The target is DNA-binding protein VF530 from Pseudoalteromonas; the sequence used may be one domain of it.

Target sequence: MSNEELFGNNPLQGVKLEQVVSELVDQYGWELLHAYLQLNCFKNNPDLKSAAKFLRKTQWAQDKVENFYLYRLKNLPKPDDVQYQLPPRDRVIPEDHKPGEPCELSFSDAKRIQAKKEAKDRARTRKQRSNETNPWGN

Starting binder, a nanobody: QVQLQESGGGLVQAGGSLRLSCKASGIVSRIYLTTWYRQAPGKERELVALIFSDGRANTVDSVKGRFTISRDNVQNTVYLEMNNLKPEDTAVYYCNARLKNSYDSYWGQGTQVTVSS

Predicted structure:
């Protein structure tokens, strides 16, 4: 059974990582992609080959970029929790989920999203420190 | 390179049980995810269950509580235990193995499961 026969509606089917990065860069540019994805391979003298090489060796980063490709560039509906556990390339995209227009992105939105992530991370850290400092309660 | 061999399919009455096997050979140490899919006549392909090499596993809601995925690292085999089978479980079942840091995955040829009412 070929991947095309089972994953034919998945836009990642048959698309190499360099092409994925190329399409993202063509639509958004390196700086905007870095603002959302926070990957150093998009910041420090970025180019398609070096970025693709990094992603091939770094599964969590590859997944992050491929998720962005599916749900921001292709603007597909989000998958359910079990499908989301799969690598993006292994997801079965329902036939009635069609690619839409690329999501509009902005630096101000990227900063807002990043600030929300940092606030959640600080809240988790404070909760952990409180528990460690006072393991028996007050 | 990895080769997968499925087995354990067949004909069973509703309410019955089957255990599917997906035996891996070749460079099995690089497999980090094994997944079961199925496709019934006239239906879209669908995810059934997944298991990571570290043991994390899950099943889709439609089979939760009836199907269990597990693996045997000594035999390099992933199992799908299917209980309380229903006619809507009738499908060809496929296992897939994803290697670490790979664009491609590897498939078995599929095994037919038929549940008679």
């Amino acid at each position: 059974m070929s991947n095309e026969e089972l994953f034919g509606n998945n836009p990642l089917q048959g698309v190499k990582l360099e092409q994925v990065v190329s399409e993202l860069v063509d639509q958004y540019g390196w700086e905007l992609l870095h603002a959302y994805l926070q990957l150093n391979c998009f910041k420090n003298n970025p180019d398609l080959k070096s970025a693709a090489k990094f992603l091939r060796k770094t599964q969590w980063a590859q997944d992050k970029v491929e998720n962005f490709y599916l749900y921001r560039l292709k603007n597909l509906p989000k998958p359910d929790d079990v499908q989301y556990q799969l690598p993006p390339r292994d997801r079965v995209i329902p036939e009635d989920h069609k690619p839409g227009e690329p999501c509009e992105l902005s630096f101000s939105d990227a900063k807002r999203i990043q600030a929300k992530k940092e606030a959640k991370d600080r809240a988790r850290t404070r909760k952990q420190r409180s528990n460690e400092t006072n393991p028996w309660g007050n | 390179q990895v080769q997968l061999q499925e087995s354990g399919g067949g004909l069973v009455q509703a309410g019955g049980s089957l255990r599917l096997s997906c035996k891996a050979s070749g460079i099995v140490s690089r497999i980090y995810l094994t997944t079961w899919y199925r496709q019934a006549p006239g239906k879209e392909r669908e995810l059934v269950a997944l298991i990571f090499s570290d043991g994390r596993a899950n099943t889709v809601d439609s089979v939760k509580g009836r199907f269990t995925i597990s693996r045997d690292n000594v035999q390099n085999t992933v199992y799908l235990e299917m209980n309380n089978l229903k006619p809507e479980d009738t499908a060809v079942y496929y296992c897939n193995a994803r290697l670490k840091n790979s664009y491609d995955s590897y498939w078995g040829q599929g095994t037919q499961v038929t549940v008679s009412s």

All structures and binding effects described here were calculated, and none was measured in the laboratory.

### Design 1: Arg98Val + Tyr103Met

The first design made two swaps in CDR3 of the starting binder, Arg98Val and Tyr103Met, and was predicted to destabilize the complex strongly. The starting binder stayed the best design so far. Its Arg98 packed against target Asp90 and formed a salt bridge with it, while Tyr103 lay against target Leu17, Arg56 and Arg89. The model could not place the variant reliably, so its new contacts are unknown. Valine has no charge with which to pair with Asp90, which probably contributed, but the two swaps were not separated.

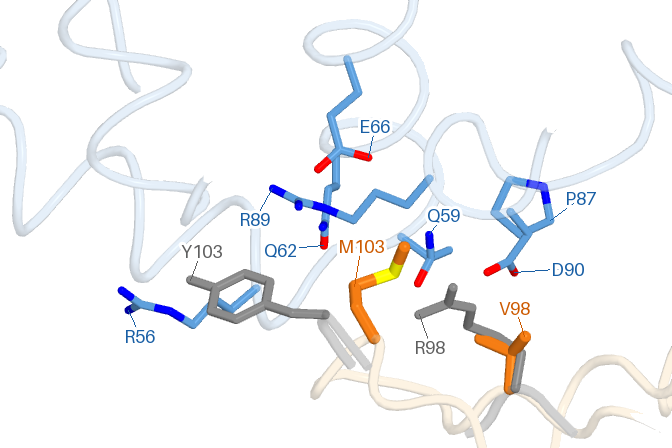
Arg98Val and Tyr103Met, with the old side chains in gray, the new ones in orange and target residues including Arg56, Arg89 and Asp90 in blue. Each close-up shows one of several predicted models, with close polar atoms joined by dashes; a bond that most other predictions lack is treated as absent in the text.

### Design 2: Tyr32Asn + Thr59Val

Tyr32Asn in CDR1 and Thr59Val in CDR2 were combined on the starting binder. This design came out far behind in the prediction and was not carried forward. Tyr32 had packed on target Gln59, whereas Thr59 only grazed target Val82. No dependable placement emerged for either new residue. Asparagine is smaller and lacks an aromatic ring, so lost packing at Gln59 is a plausible cause, though Thr59Val may also have contributed.

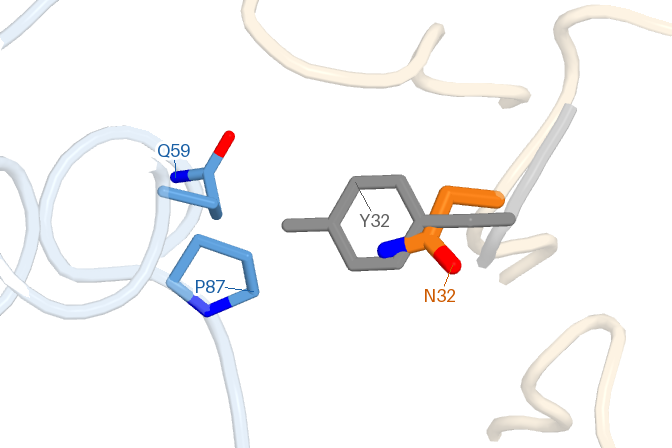
Tyr32Asn, shown with target Gln59 and Pro87.

### Design 3: Leu50Asn + Arg98Val

The next swaps were Leu50Asn in CDR2 and Arg98Val in CDR3. The predicted effect was strongly negative, and the starting binder remained the best design so far. Leu50 had packed on target Leu86, a contact between two nonpolar side chains, and Arg98 had held its salt bridge with target Asp90. The variant's pose was too uncertain to show what replaced them. The likely cost was a polar group facing Leu86, a missing charge partner for Asp90, or both.

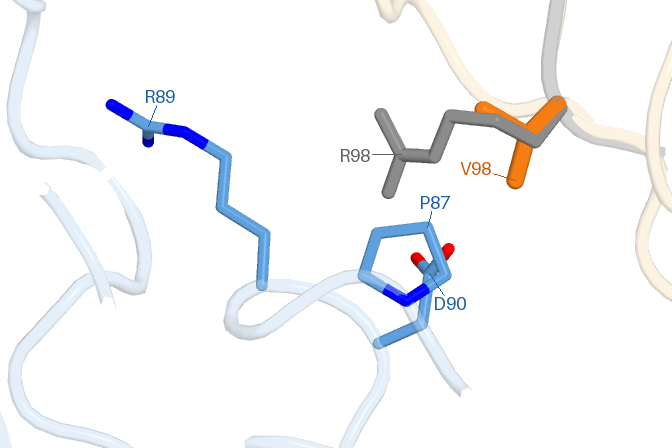
Arg98Val laid onto the earlier design's pose, near target Pro87, Arg89 and Asp90.

### Design 4: Arg98Asp + Asp104Glu

Two CDR3 swaps, Arg98Asp and Asp104Glu, were predicted to be highly deleterious together, so neither was kept. Asp104 had no steady contact with the target, and glutamate carries the same negative charge. Arg98, by contrast, was paired with target Asp90. Although the model gave no trustworthy pose, aspartate at position 98 would bring a negative charge toward another one, and repulsion is a reasonable inference.

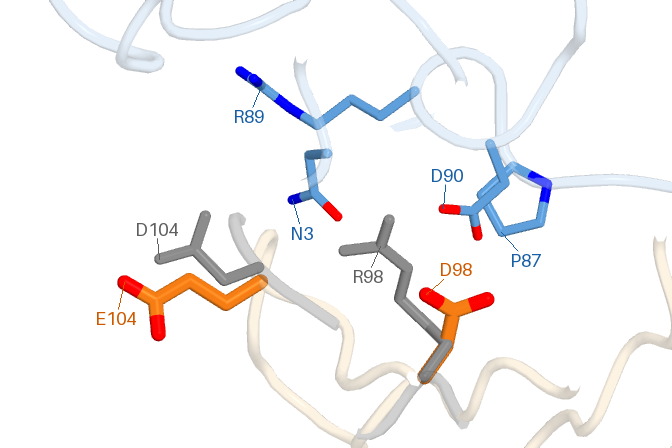
Arg98Asp and Asp104Glu laid onto the earlier design's pose, with target Asn3, Arg89 and Asp90 among the residues drawn.

### Design 5: Tyr32Pro + Tyr103Lys

Tyr32Pro in CDR1 and Tyr103Lys in CDR3 ranked far worse in the prediction than the starting binder, which was retained. The original tyrosines packed on target Gln59 and on target Leu17, Arg56 and Arg89, respectively. The variant had no reliable modelled position. Lysine would place a positive charge near two target arginines, while proline would remove an aromatic ring; either change could have hurt, and the pair does not show which mattered more.

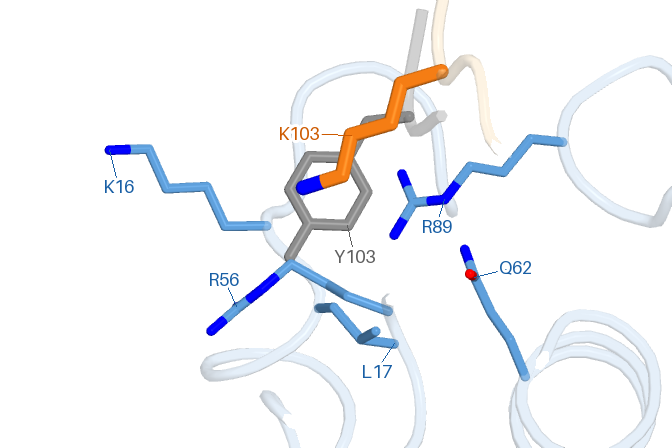
Tyr103Lys, with target Leu17, Arg56 and Arg89 among the neighbors drawn.

### Design 6: Lys100Ala + Asp104Lys

Lys100Ala and Asp104Lys, both in CDR3, were predicted to stabilize the complex relative to the starting binder. This pair became the best design so far, and both swaps were carried forward. Residue 100 made only a slight contact with target Gln59 before and after, and residue 104 had no steady target contact in either form. The contacts therefore do not explain the gain, nor do they show which swap produced it.

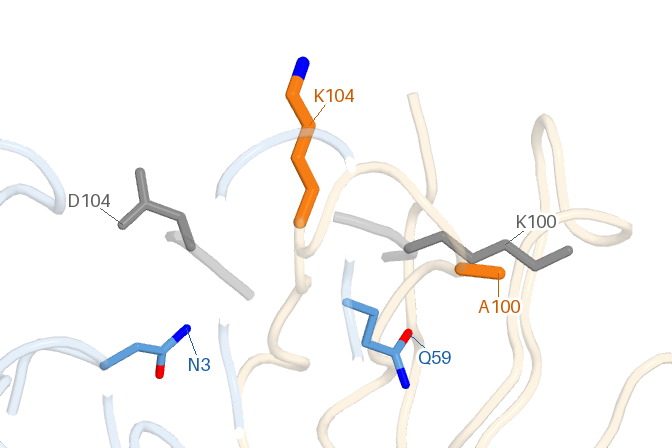
Lys100Ala and Asp104Lys, shown with target Asn3 and Gln59.

### Design 7: Phe52Glu + Arg98Ser

Phe52Glu in CDR2 and Arg98Ser in CDR3 were added to the new best design. Together they came out far behind in the prediction, and both were dropped. Phe52 had only brushed target Gln85, but Arg98 packed on target Pro87 and Asp90 and kept its salt bridge with Asp90. The variant could not be positioned with confidence. Serine cannot supply the lost positive charge, a likely part of the problem, although glutamate at position 52 may have added to it.

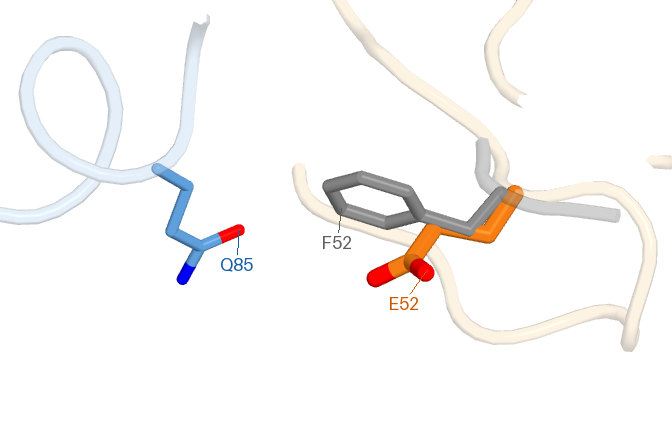
Phe52Glu laid onto the earlier design's pose, beside target Gln85.

### Design 8: Arg30Ser + Leu33Val

Two CDR1 swaps followed, Arg30Ser and Leu33Val. The prediction ranked this design better, making it the best design so far, with both swaps kept. Residue 30 had no steady contact with the target in either version. At position 33, valine preserved the packing of leucine on target Pro87, and elsewhere Tyr103 gained packing on target Lys16. A smaller nonpolar side chain evidently still suited the Pro87 surface in the model, but the source of the improvement was not isolated.

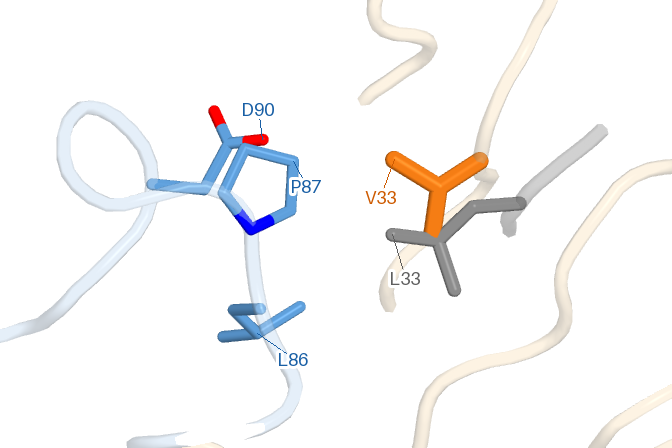
Leu33Val, with target Leu86, Pro87 and Asp90.

### Design 9: Val33Glu + Ser105Lys

Val33Glu in CDR1 and Ser105Lys in CDR3 were predicted to be highly deleterious, and the best design so far was unchanged. Val33 had packed on target Pro87, while Ser105 barely reached target Asn3. No firm pose was obtained for the replacements. Glutamate would set a charged group against nonpolar Pro87, a probable source of the loss, but any contribution from Ser105Lys remains unknown.

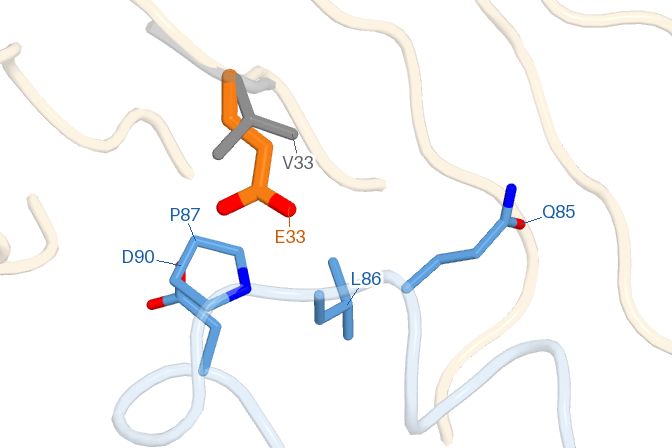
Val33Glu laid onto the earlier design's pose, near target Leu86 and Pro87.

### Design 10: Tyr103Thr + Ser105Arg

In CDR3, Tyr103Thr and Ser105Arg were predicted to be neutral together, and the previous best was kept. Tyr103 had packed on target Lys16 and Arg89; Thr103 retained only the Arg89 contact. Arg105 gained much more than Ser105 had: packing on target Phe7, hydrogen bonds to Gln13 and the backbone of Arg89, and a salt bridge with Asp90. Meanwhile, binder Tyr37 lost its hydrogen bond to the Asp90 backbone and its packing on Val92, and Thr35 lost its contact with Leu86. The new polar contacts may simply have been offset by these losses.

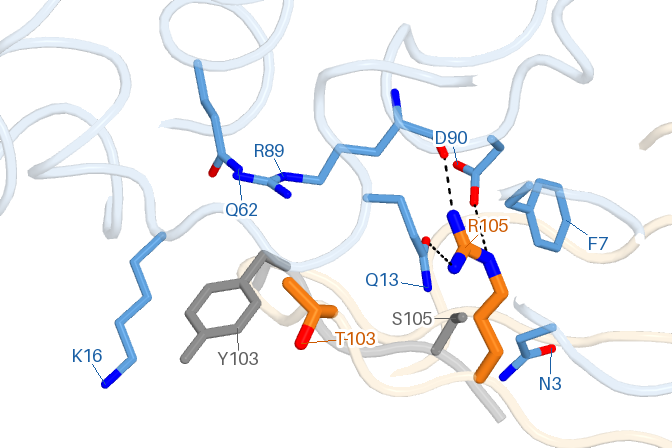
Tyr103Thr and Ser105Arg, with target Phe7, Gln13, Arg89 and Asp90 among the residues drawn.

### Design 11: Thr35Ile + Asn58Lys

Thr35Ile in CDR1 and Asn58Lys in CDR2 were predicted to destabilize the complex by a wide margin, so the best design so far stood. Thr35 had packed on target Leu86, and Asn58 had packed on target Val82 and hydrogen-bonded to Gln85. The model left the new contacts unresolved. Lysine is longer than asparagine and charged, so it may have fitted poorly here, but the bulkier isoleucine could equally have been responsible.

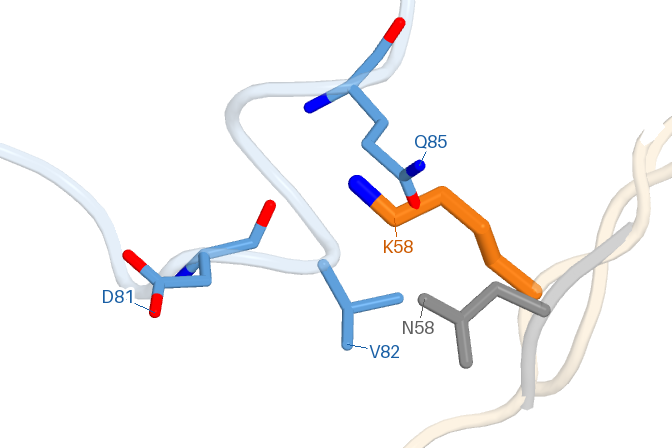
Asn58Lys laid onto the earlier design's pose, near target Asp81, Val82 and Gln85.

### Design 12: Tyr32Phe + Thr35Phe

Tyr32Phe and Thr35Phe, both in CDR1, gave a design that ranked far worse in the prediction and was set aside. Tyr32 had packed on target Gln59 and Pro87, and Thr35 on target Leu86. The variant's placement was not dependable. Phenylalanine keeps the aromatic ring at position 32 but is much larger than threonine at position 35, so crowding near Leu86 is one possible explanation.

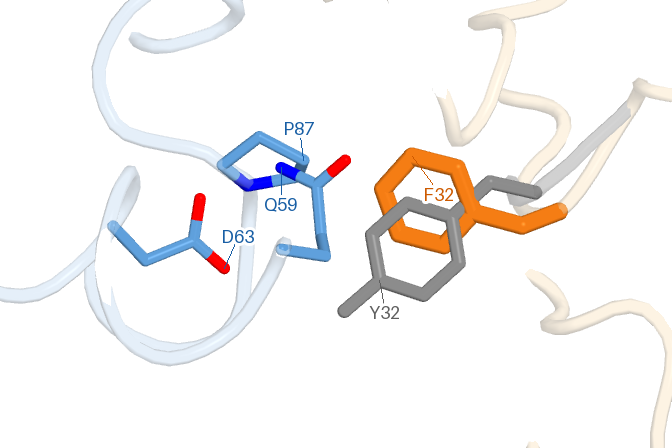
Tyr32Phe laid onto the earlier design's pose, with target Gln59, Asp63 and Pro87.

### Design 13: Val28Thr + Asn101Asp

For Val28Thr in CDR1 and Asn101Asp in CDR3, the predicted effect was positive. The pair was carried forward as the best design so far. Residue 28 had no steady target contact before or after. Asn101 had packed on target Lys57 and made a backbone hydrogen bond to Gln59; Asp101 only skimmed Gln59, while the backbone of Ala100 took up a hydrogen bond to that residue. Phe52 gained packing on Gln85 and Arg98 on Pro87, but Tyr32 lost its packing on Gln59 and Asn58 its hydrogen bond to Gln85. With gains and losses this mixed, the contacts do not clearly account for the improvement.

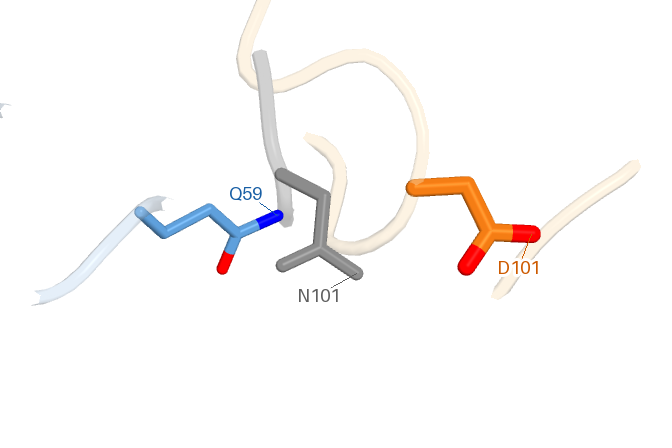
Asn101Asp, with the old binder laid onto the new pose beside target Gln59.

### Design 14: Thr35Asp + Asp101Ile

Thr35Asp in CDR1 and Asp101Ile in CDR3 came out far behind in the prediction, leaving the best design so far in place. Thr35 had packed on target Leu86, and Asp101 had touched target Gln59 only lightly. The replacements had no well-defined pose. A charged aspartate is a poor match for nonpolar Leu86, which may explain part of the loss, but the effect of Asp101Ile was not separated.

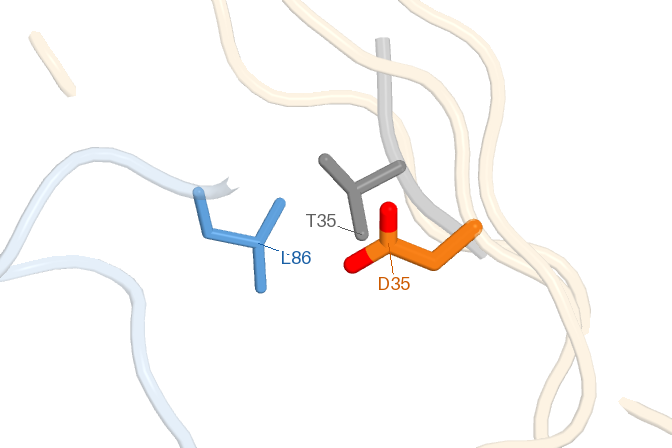
Thr35Asp, beside target Leu86.

### Design 15: Thr35Val + Asn96Lys

Thr35Val in CDR1 and Asn96Lys in CDR3 were predicted to make no real difference, and neither was adopted. Val35 kept the packing of Thr35 on target Leu86. Asn96 had barely met target Asp90, whereas Lys96 packed on Phe7 and formed a salt bridge with Asp90. Since Arg98 already paired with Asp90, a second positive charge may have added little.

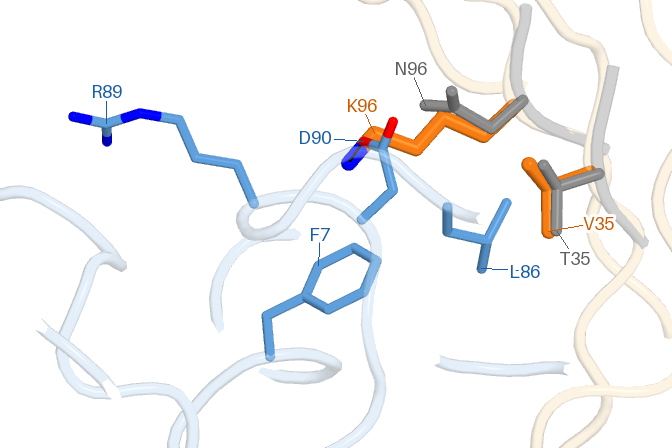
Asn96Lys and Thr35Val, with target Phe7, Leu86 and Asp90 among the residues drawn.

### Design 16: Thr59Asp + Asp101His

Thr59Asp in CDR2 and Asp101His in CDR3 were predicted to be strongly destabilizing, and the previous best was retained. Yet the modelled contacts hardly moved: residue 59 still made a slight contact with target Val82, residue 101 still grazed Gln59, and Arg98 even gained packing on Asp90. Nothing in these contacts explains the size of the loss.

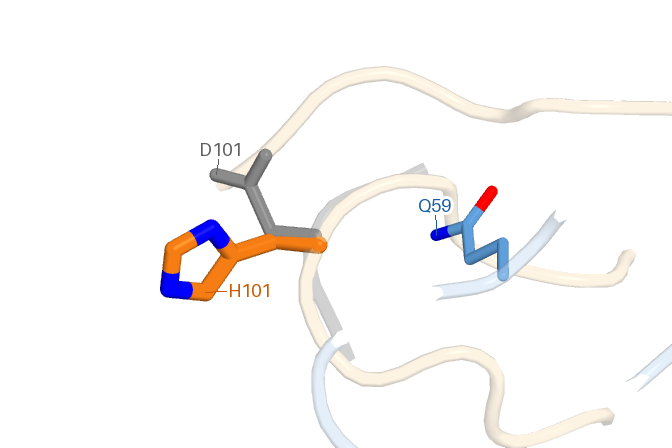
Asp101His, beside target Gln59.

### Design 17: Phe52Leu + Arg98Asn

Phe52Leu in CDR2 and Arg98Asn in CDR3 ranked far worse in the prediction and were not kept. Phe52 had packed on target Gln85, while Arg98 packed on Pro87 and formed the salt bridge with Asp90. The variant's pose was unreliable. Asparagine is polar but uncharged, so loss of the charge pair is a likely contributor; leucine's lack of an aromatic ring may also have mattered.

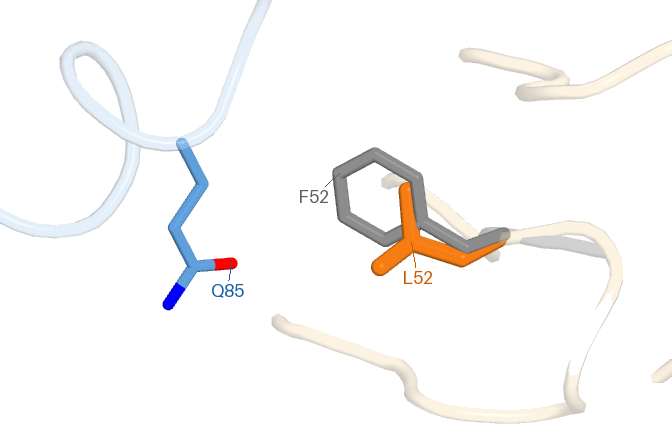
Phe52Leu laid onto the earlier design's pose, beside target Gln85.

### Overall best design

The overall best was the design that added Val28Thr + Asn101Asp to the earlier Lys100Ala + Asp104Lys and Arg30Ser + Leu33Val. It was predicted to be far better than the starting binder.

Final binder: QVQLQESGGGLVQAGGSLRLSCKASGITSSIYVTTWYRQAPGKERELVALIFSDGRANTVDSVKGRFTISRDNVQNTVYLEMNNLKPEDTAVYYCNARLADSYKSYWGQGTQVTVSS

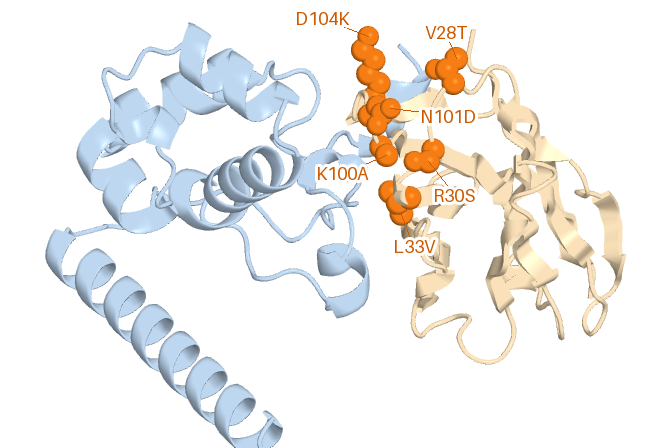
The whole final complex, with the target in pale blue, the binder in pale orange and the side chains that differ from the start as orange spheres.

### What this target favors

The predictions favor a positive charge at binder position 98, facing target Asp90. Valine, aspartate, serine and asparagine were all tried there, and every design containing one fell far behind, though always with a second swap. Arginine is the safest choice.

Around target Leu86 and Pro87, they favor compact, mostly nonpolar contacts. Valine served well at position 33, and leucine at position 50 was worth keeping. Threonine or valine was tolerated at position 35, while designs with isoleucine, phenylalanine or aspartate there did poorly. Charged side chains at 33 and 35 are best avoided, with the caution that each was tested in a pair.

Tyrosine at 32 and phenylalanine at 52 are sensible to retain, although no swap at either position was tested alone. Position 103 seems more flexible: threonine was neutral alongside Ser105Arg. Asparagine at 58 fits beside target Val82, and its hydrogen bond to Gln85 was not essential in the final design.

Extra positive charges near Asp90, at 96 or 105, formed new contacts without a predicted gain. More contacts alone were therefore not a reliable guide. The framework residues Tyr37, Leu47 and Trp107 also supply much of the modelled interface, but they were never varied, so their importance remains an inference.